User: The target is an RNA binding protein from Liebevirus: MTPAEALADAATTGSTATVIWSPDAPFPVAPRTGTIESLPGVPGGYLVRDLTRGTTFAFDAYDIADVIFE

The starting nanobody, numbered sequentially along its chain, is: QVQLVESGGGLVQPGGSLRLSCAASGFTSSFLVIGWFRQDPGKEREFVAALFLFSTDPAYADSVKGRFTISRDNAKNTLYLQMNNPKPEDTAVYYCARGRFVDLNDLAKYIDYWGQGTQVTVSS

Predicted starting complex, target first:
């Protein structure tokens, strides 16, 4: 399952997932765990609602190396 | 070479108006946020206004709502900030910003490109 397919699945099912950024991303971003939603009007765009940090983080699937469910 | 170049800064009278421009060049990647930040000496950059690719509504800092308007000309790849009724408190260096990530709780944190800045001085 590609990161893009996993993000789409998580957004559809409402599953909690951990998002891990590609080493090629413009910043070292710490993994984020939370619920995944699609960004309206942005194919391939998602957000993760990280309840532990209390943050919402928007990104493109292109920048994701892995998605870990649970 | 990727660049964000601000222009249009200068001295303005309180109650007047000023329009800042930010020309983008050399970008081959997409973005999720473009916007304006400002900075007083010795302080961190402060959010002013942003456009998000995933929303039709601009975001504004409370201190500028109703006075400043952000807009973009996609054909010219240029971002604007219309500053109406500026106050002395709006005196700052204004930076254009572009990012592929957005932390909705700290819009400056993951900005990956910044302009060099343009000074706006509102006379007192």
């Amino acid at each position: 399952m590609t990161p893009a397919e996993a993000l789409a699945d998580a957004a559809t099912t409402g599953s909690t997932a951990t998002v891990i950024w590609s080493p090629d991303a413009p910043f070292p971003v710490a993994p984020r765990t939370g619920t995944i939603e699609s960004l309206p009007g942005v194919p391939g765009g998602y957000l993760v609602r990280d309840l532990t940090r209390g943050t919402t983080f928007a990104f493109d699937a292109y920048d994701i190396a892995d998605v870990i469910f649970e | 070479q990727v660049q964000l170049v601000e222009s249009g800064g200068g001295l303005v009278q309180p109650g007047g108006s000023l329009r800042l421009s930010c020309a983008a060049s050399g970008f081959t990647s997409s973005f999720l946020v473009i916007g304006w930040f400002r900075q007083d000496p010795g302080k961190e950059r402060e959010f002013v206004a942003a456009l998000f690719l995933f929303s039709t509504d601009p975001a504004y800092a409370d201190s500028v709502k109703g006075r400043f308007t952000i807009s973009r000309d996609n054909a010219k790849n240029t971002l604007y900030l219309q500053m109406n009724n500026p106050k002395p408190e709006d005196t700052a260096v204004y930076y254009c910003a572009r990012g592929r990530f957005v932390d909705l709780n700290d819009l400056a944190k993951y900005i990956d490109y910044w302009g060099q800045g343009t000074q706006v001085t509102v006379s007192s």

Expert: Every structure and outcome here is a model's prediction of the interface, not a laboratory measurement.

User: What does F101->M do in the binder's CDR3?

Expert: It ranks far better and becomes the baseline. F101 touched the target's W21, A25, P26, V29, F57, F59 and D63. Methionine keeps P26, F57 and D63 and adds F27. Its flexible chain may fit this largely hydrophobic patch more comfortably than a rigid ring.

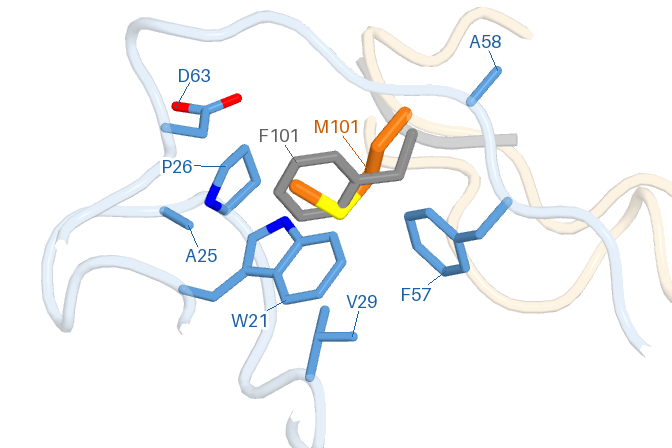
F101->M near target W21, P26 and F57, with the old side chain gray, the new one orange and target residues blue. Here and below, any dashes link polar atoms that lie close in one sampled model; the text counts only contacts that most of the models share.

User: And L53->A in CDR2?

Expert: The ranking holds level, so leucine stays. L53 rests against target V42, while alanine only grazes P40 and V42, suggesting that this contact contributes little.

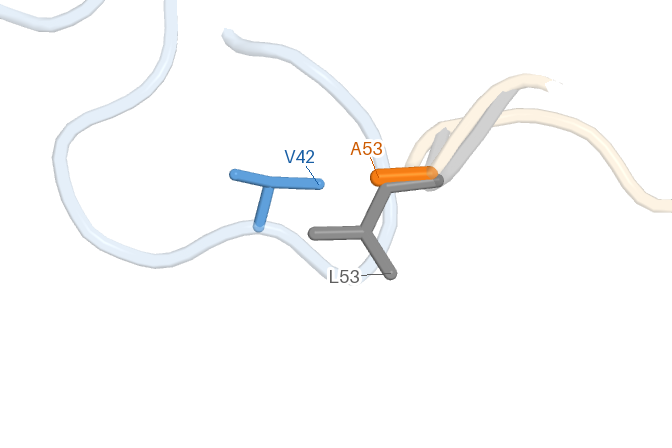
L53->A beside target V42.

User: What about F54->W + M101->R + N105->G?

Expert: This variant ranks worse. W54 keeps the target's L39 and A58, but R101 touches only F57 and F59, and G105 loses T55 and the hydrogen bond to T56's backbone. Neighboring binder residues also lose P26 and F27. Charge in a hydrophobic patch may hurt, though no edit is isolated.

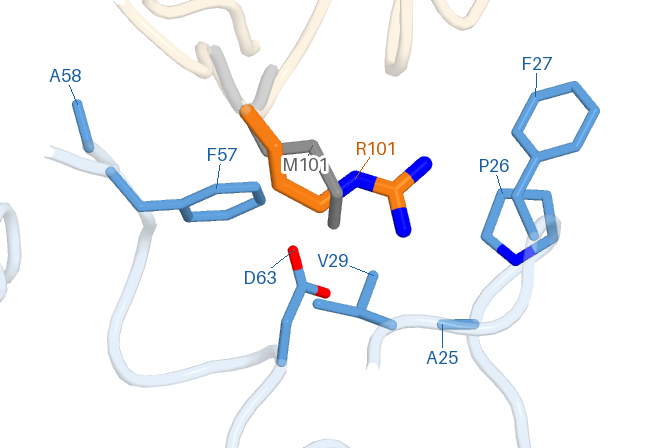
M101->R among target P26, F27 and F57.

User: How does F54->V + V102->L + Y110->L fare?

Expert: It ranks far worse, with no reliable placement on the target. In the baseline, F54 covers target L39 and A58, V102 forms a backbone hydrogen bond with A58, and Y110 meets F27, V29, F57 and R32. Removing both aromatic rings plausibly costs too much packing.

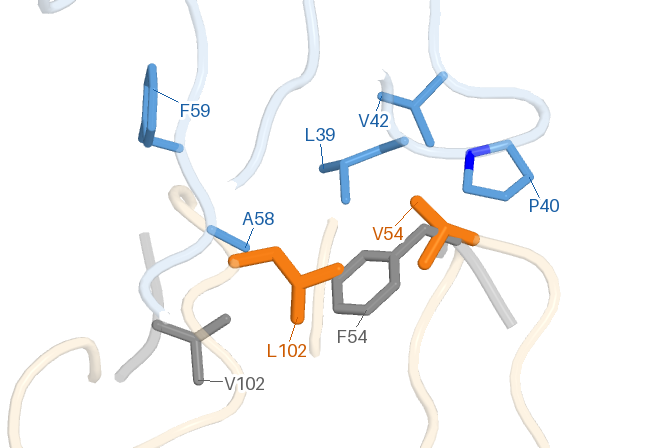
F54->V + V102->L overlaid on the baseline pose, near target L39 and A58.

User: What happens with L53->E + M101->F + D112->L?

Expert: Predicted affinity decreases sharply, and the binding position is uncertain. The edits put charge by target V42, replace D112 beside F27 and undo the beneficial methionine. That reversal probably contributes.

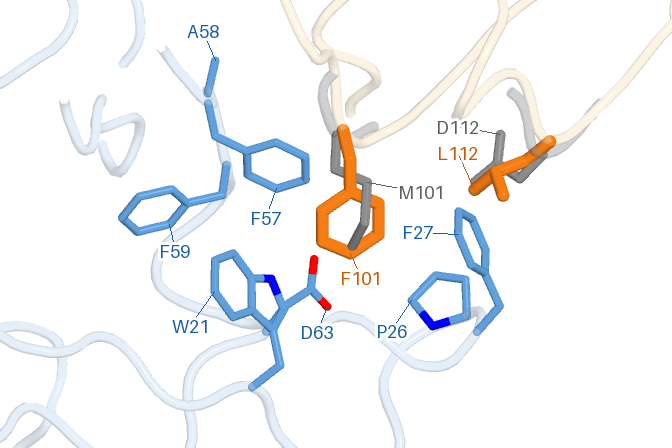
M101->F + D112->L near target P26, F27 and F57.

User: And F54->W + R100->K + M101->F?

Expert: These are predicted to be damaging. W54 adds target P40, K100 keeps the salt bridge to D63 but loses P26, and F101 regains its original contacts. As in the starting design, phenylalanine's wider reach does not bring a better ranking.

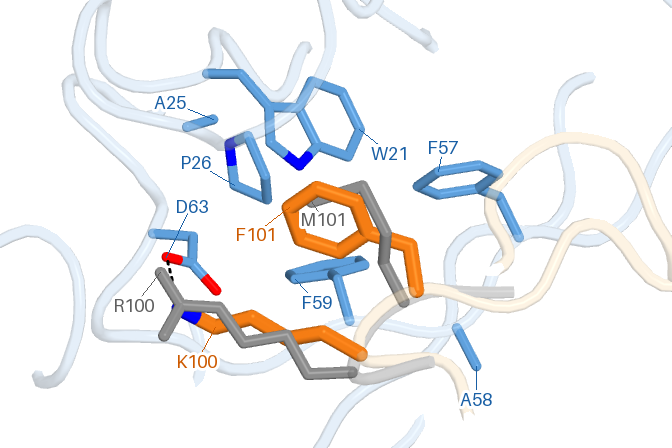
M101->F + R100->K near target W21, P26 and D63.

User: What does N105->S do by itself?

Expert: It is predicted to be tolerated, leaving the baseline unchanged. Serine still touches target T55 but loses the hydrogen bond to T56's backbone, so that bond seems dispensable.

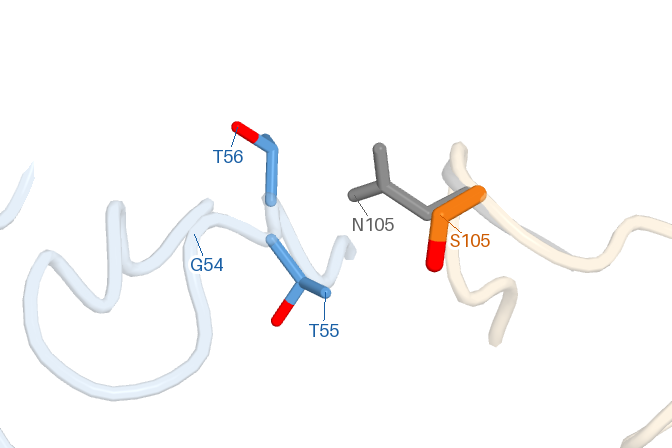
N105->S beside target T55 and T56.

User: How about S30->R + F54->W + I111->V?

Expert: The variant ranks better, and all three edits carry forward. In CDR1, S30 only skimmed target D60, whereas arginine forms a salt bridge with it and hydrogen-bonds to P43's backbone. The larger W54 ring adds P40, and position 111 still just brushes F27. Either new interaction site could explain the gain.

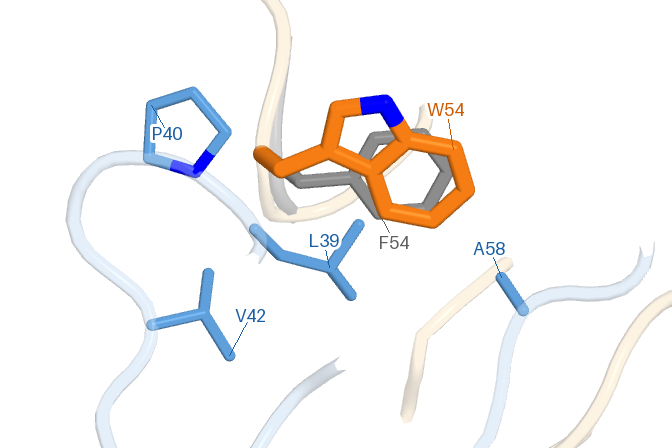
F54->W near target L39, P40 and A58.

User: What comes of R30->S + L53->E + W54->F?

Expert: Predicted affinity decreases. The binder gives up R30's bonds to target D60 and P43 and W54's contact with P40, while E53 hardly reaches V42. This supports the value of R30 and W54 together, although the glutamate could also hurt.

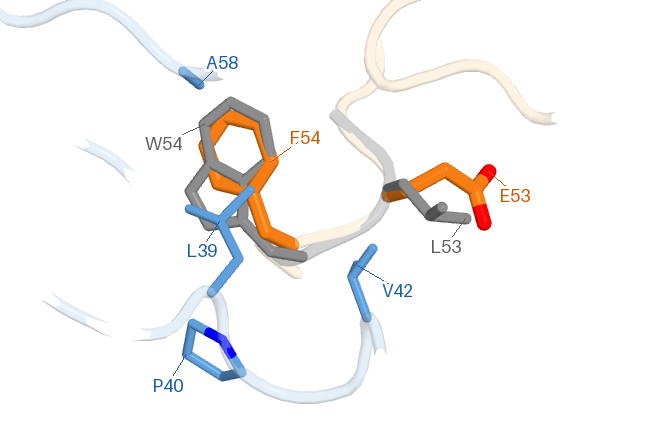
W54->F + L53->E near target L39, P40 and V42.

User: And L32->H + L53->Y + Y110->V?

Expert: It ranks far worse, and the model cannot place it confidently. The binder's L32 sat against target L39, A58 and F59, L53 against V42, and Y110 against F27, V29 and F57. Polar histidine and small valine may each weaken a hydrophobic patch.

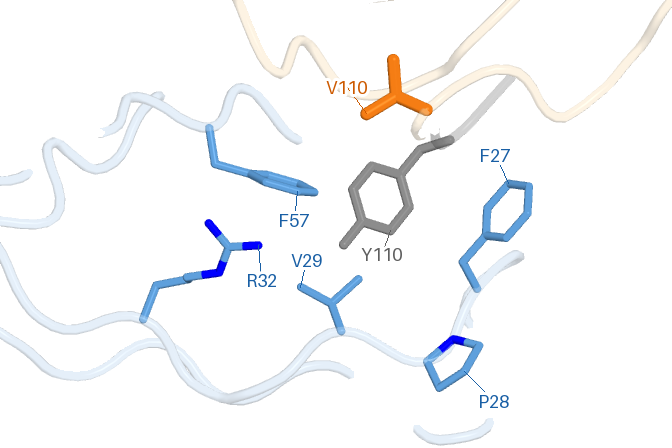
Y110->V overlaid on the baseline pose, near target F27, V29 and F57.

User: What about V33->L + D112->E?

Expert: Predicted affinity increases, making this the baseline. Position 33 has no consistent target contact either way, and E112 touches target P26 as aspartate did. The binder's M101 gains W21 and loses D63. A subtle loop adjustment is possible, but the contacts do not clearly explain the gain.

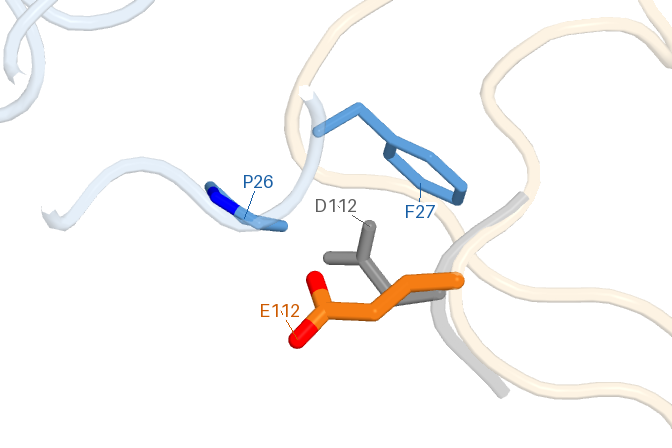
D112->E beside target P26 and F27.

User: How does L104->S + V111->E rank?

Expert: Far worse, with no dependable binding arrangement. L104 lay against target T56 and shared a backbone hydrogen bond with it, while V111 brushed F27. Replacing both hydrophobic side chains with polar ones may unsettle CDR3.

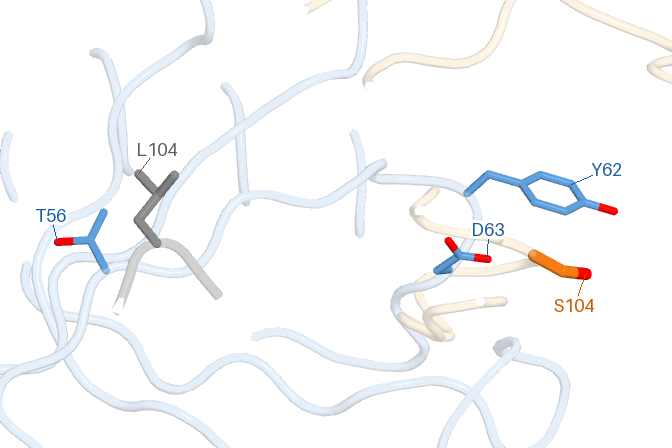
L104->S overlaid on the baseline pose, near target T56.

User: What follows from L32->P + L53->T + N105->D?

Expert: The set is predicted to be severely damaging. P32 loses target L39, A58 and F59, and the binder's W54 loses P40. T53 keeps V42, and D105 keeps T55 without the T56 bond. Proline is the likeliest cause, since it removes packing and constrains the backbone.

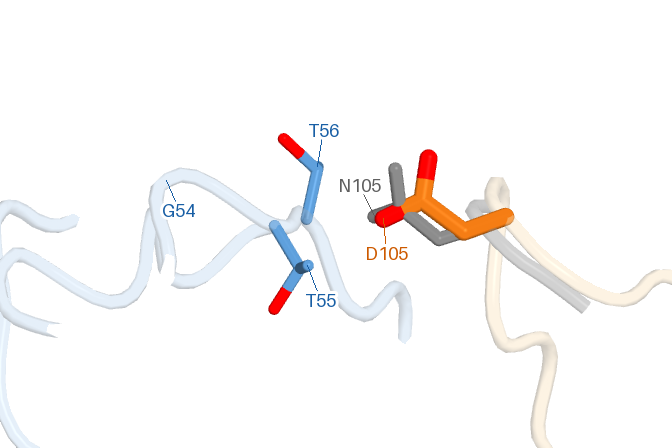
N105->D beside target T55 and T56.

User: And R30->G + R100->G + D103->K?

Expert: The ranking falls steeply, and no trustworthy pose emerges. The glycines remove the arginines that paired with target D60 and D63, and lysine reverses the charge beside F57. Lost salt bridges and looser loops could both contribute.

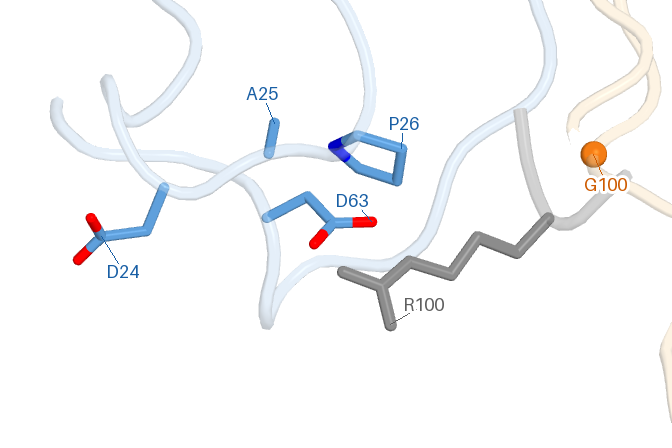
R100->G overlaid on the baseline pose, near target P26 and D63.

User: What does R30->Y + L104->I do?

Expert: Predicted affinity is essentially unchanged, so neither edit is kept. Tyrosine trades the salt bridge and P43 bond for a hydrogen bond to target D60 and contact with V42. I104 preserves the T56 interactions. Position 30 apparently need not be charged.

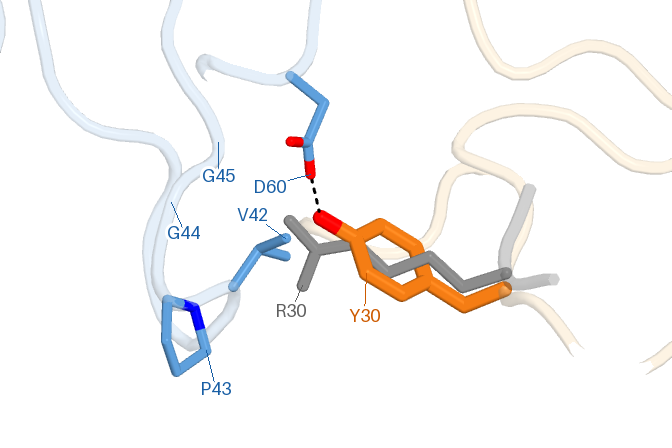
R30->Y near target V42, P43 and D60.

User: How about L32->T + L104->H + K109->L?

Expert: This ranks far worse, leaving the pose unresolved. More polar residues replace the leucines facing target L39, A58, F59 and T56, while K109 had only skimmed F27. The lost leucines seem the likelier cause.

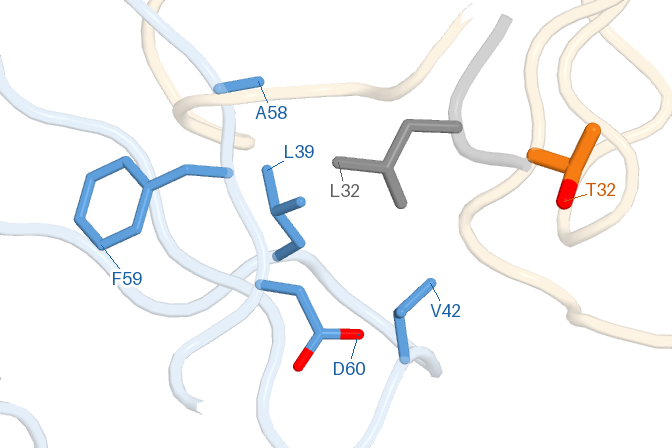
L32->T overlaid on the baseline pose, near target L39, A58 and F59.

User: And L104->V alone?

Expert: It ranks about the same, and leucine remains. Valine keeps both the packing and the backbone hydrogen bond with target T56, so a smaller aliphatic side chain appears sufficient.

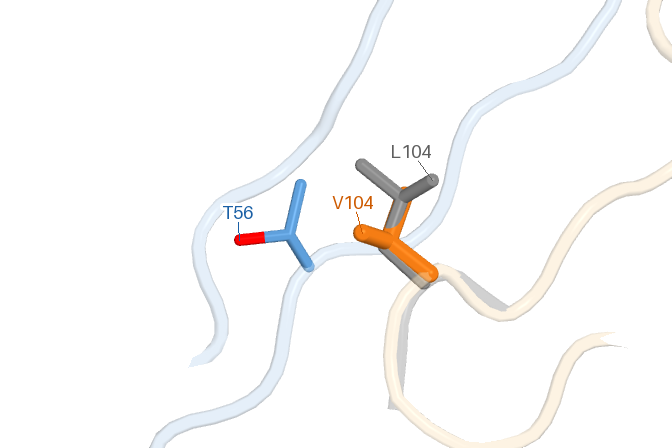
L104->V beside target T56.

User: What about N105->D + A108->V + K109->E?

Expert: They are predicted to be tolerated, and the baseline stands. D105 keeps target T55 and the bond to T56's backbone, position 108 stays off the interface, and E109 loses only a faint F27 contact. These positions seem permissive.

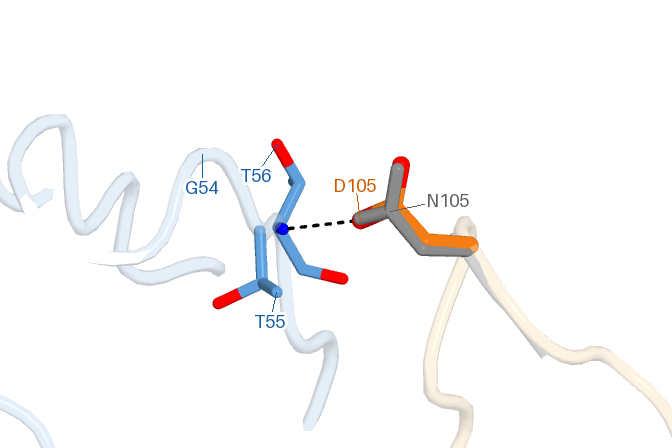
N105->D near target G54, T55 and T56.

User: Which design is best overall?

Expert: The one carrying S30->R + V33->L + F54->W + M at 101 from F101->M, together with I111->V + D112->E. It ranks far better than the start and has a confidently predicted interface: QVQLVESGGGLVQPGGSLRLSCAASGFTSRFLLIGWFRQDPGKEREFVAALFLWSTDPAYADSVKGRFTISRDNAKNTLYLQMNNPKPEDTAVYYCARGRMVDLNDLAKYVEYWGQGTQVTVSS

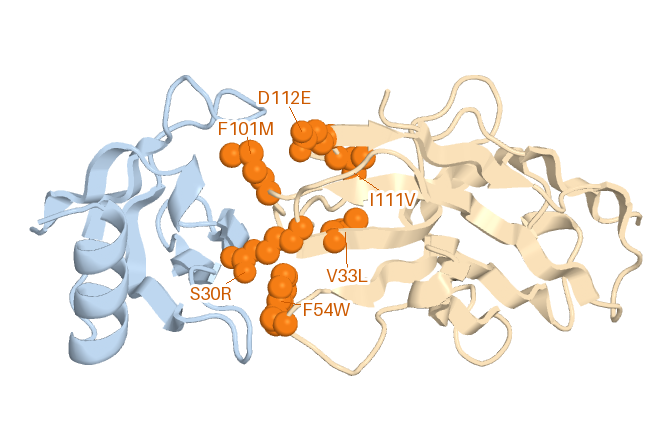
The final complex, with the target pale blue, the binder pale orange and the changed side chains as orange spheres.

User: What does this target want from a binder?

Expert: The predictions favor hydrophobic cover of two patches. Binder M101 and Y110 cover the one around target F27, V29 and F57, with methionine over phenylalanine the clearest single gain. Binder L32 and W54 cover the one around L39 and A58. Between them, binder positions 102 and 104 form backbone hydrogen bonds with target A58 and T56, and 104 accepts leucine, isoleucine or valine.

At the edges, the favored design pairs its R100 with target D63 and its R30 with D60, where tyrosine also appears to serve. Binder positions 53, 105, 108 and 109 allow some variation. The predictions argue against polar residues or proline at 32, polar residues at 104, arginine at 101, shrinking the aromatics at 54 and 110, and removing both edge arginines, though these warnings all come from combined edits.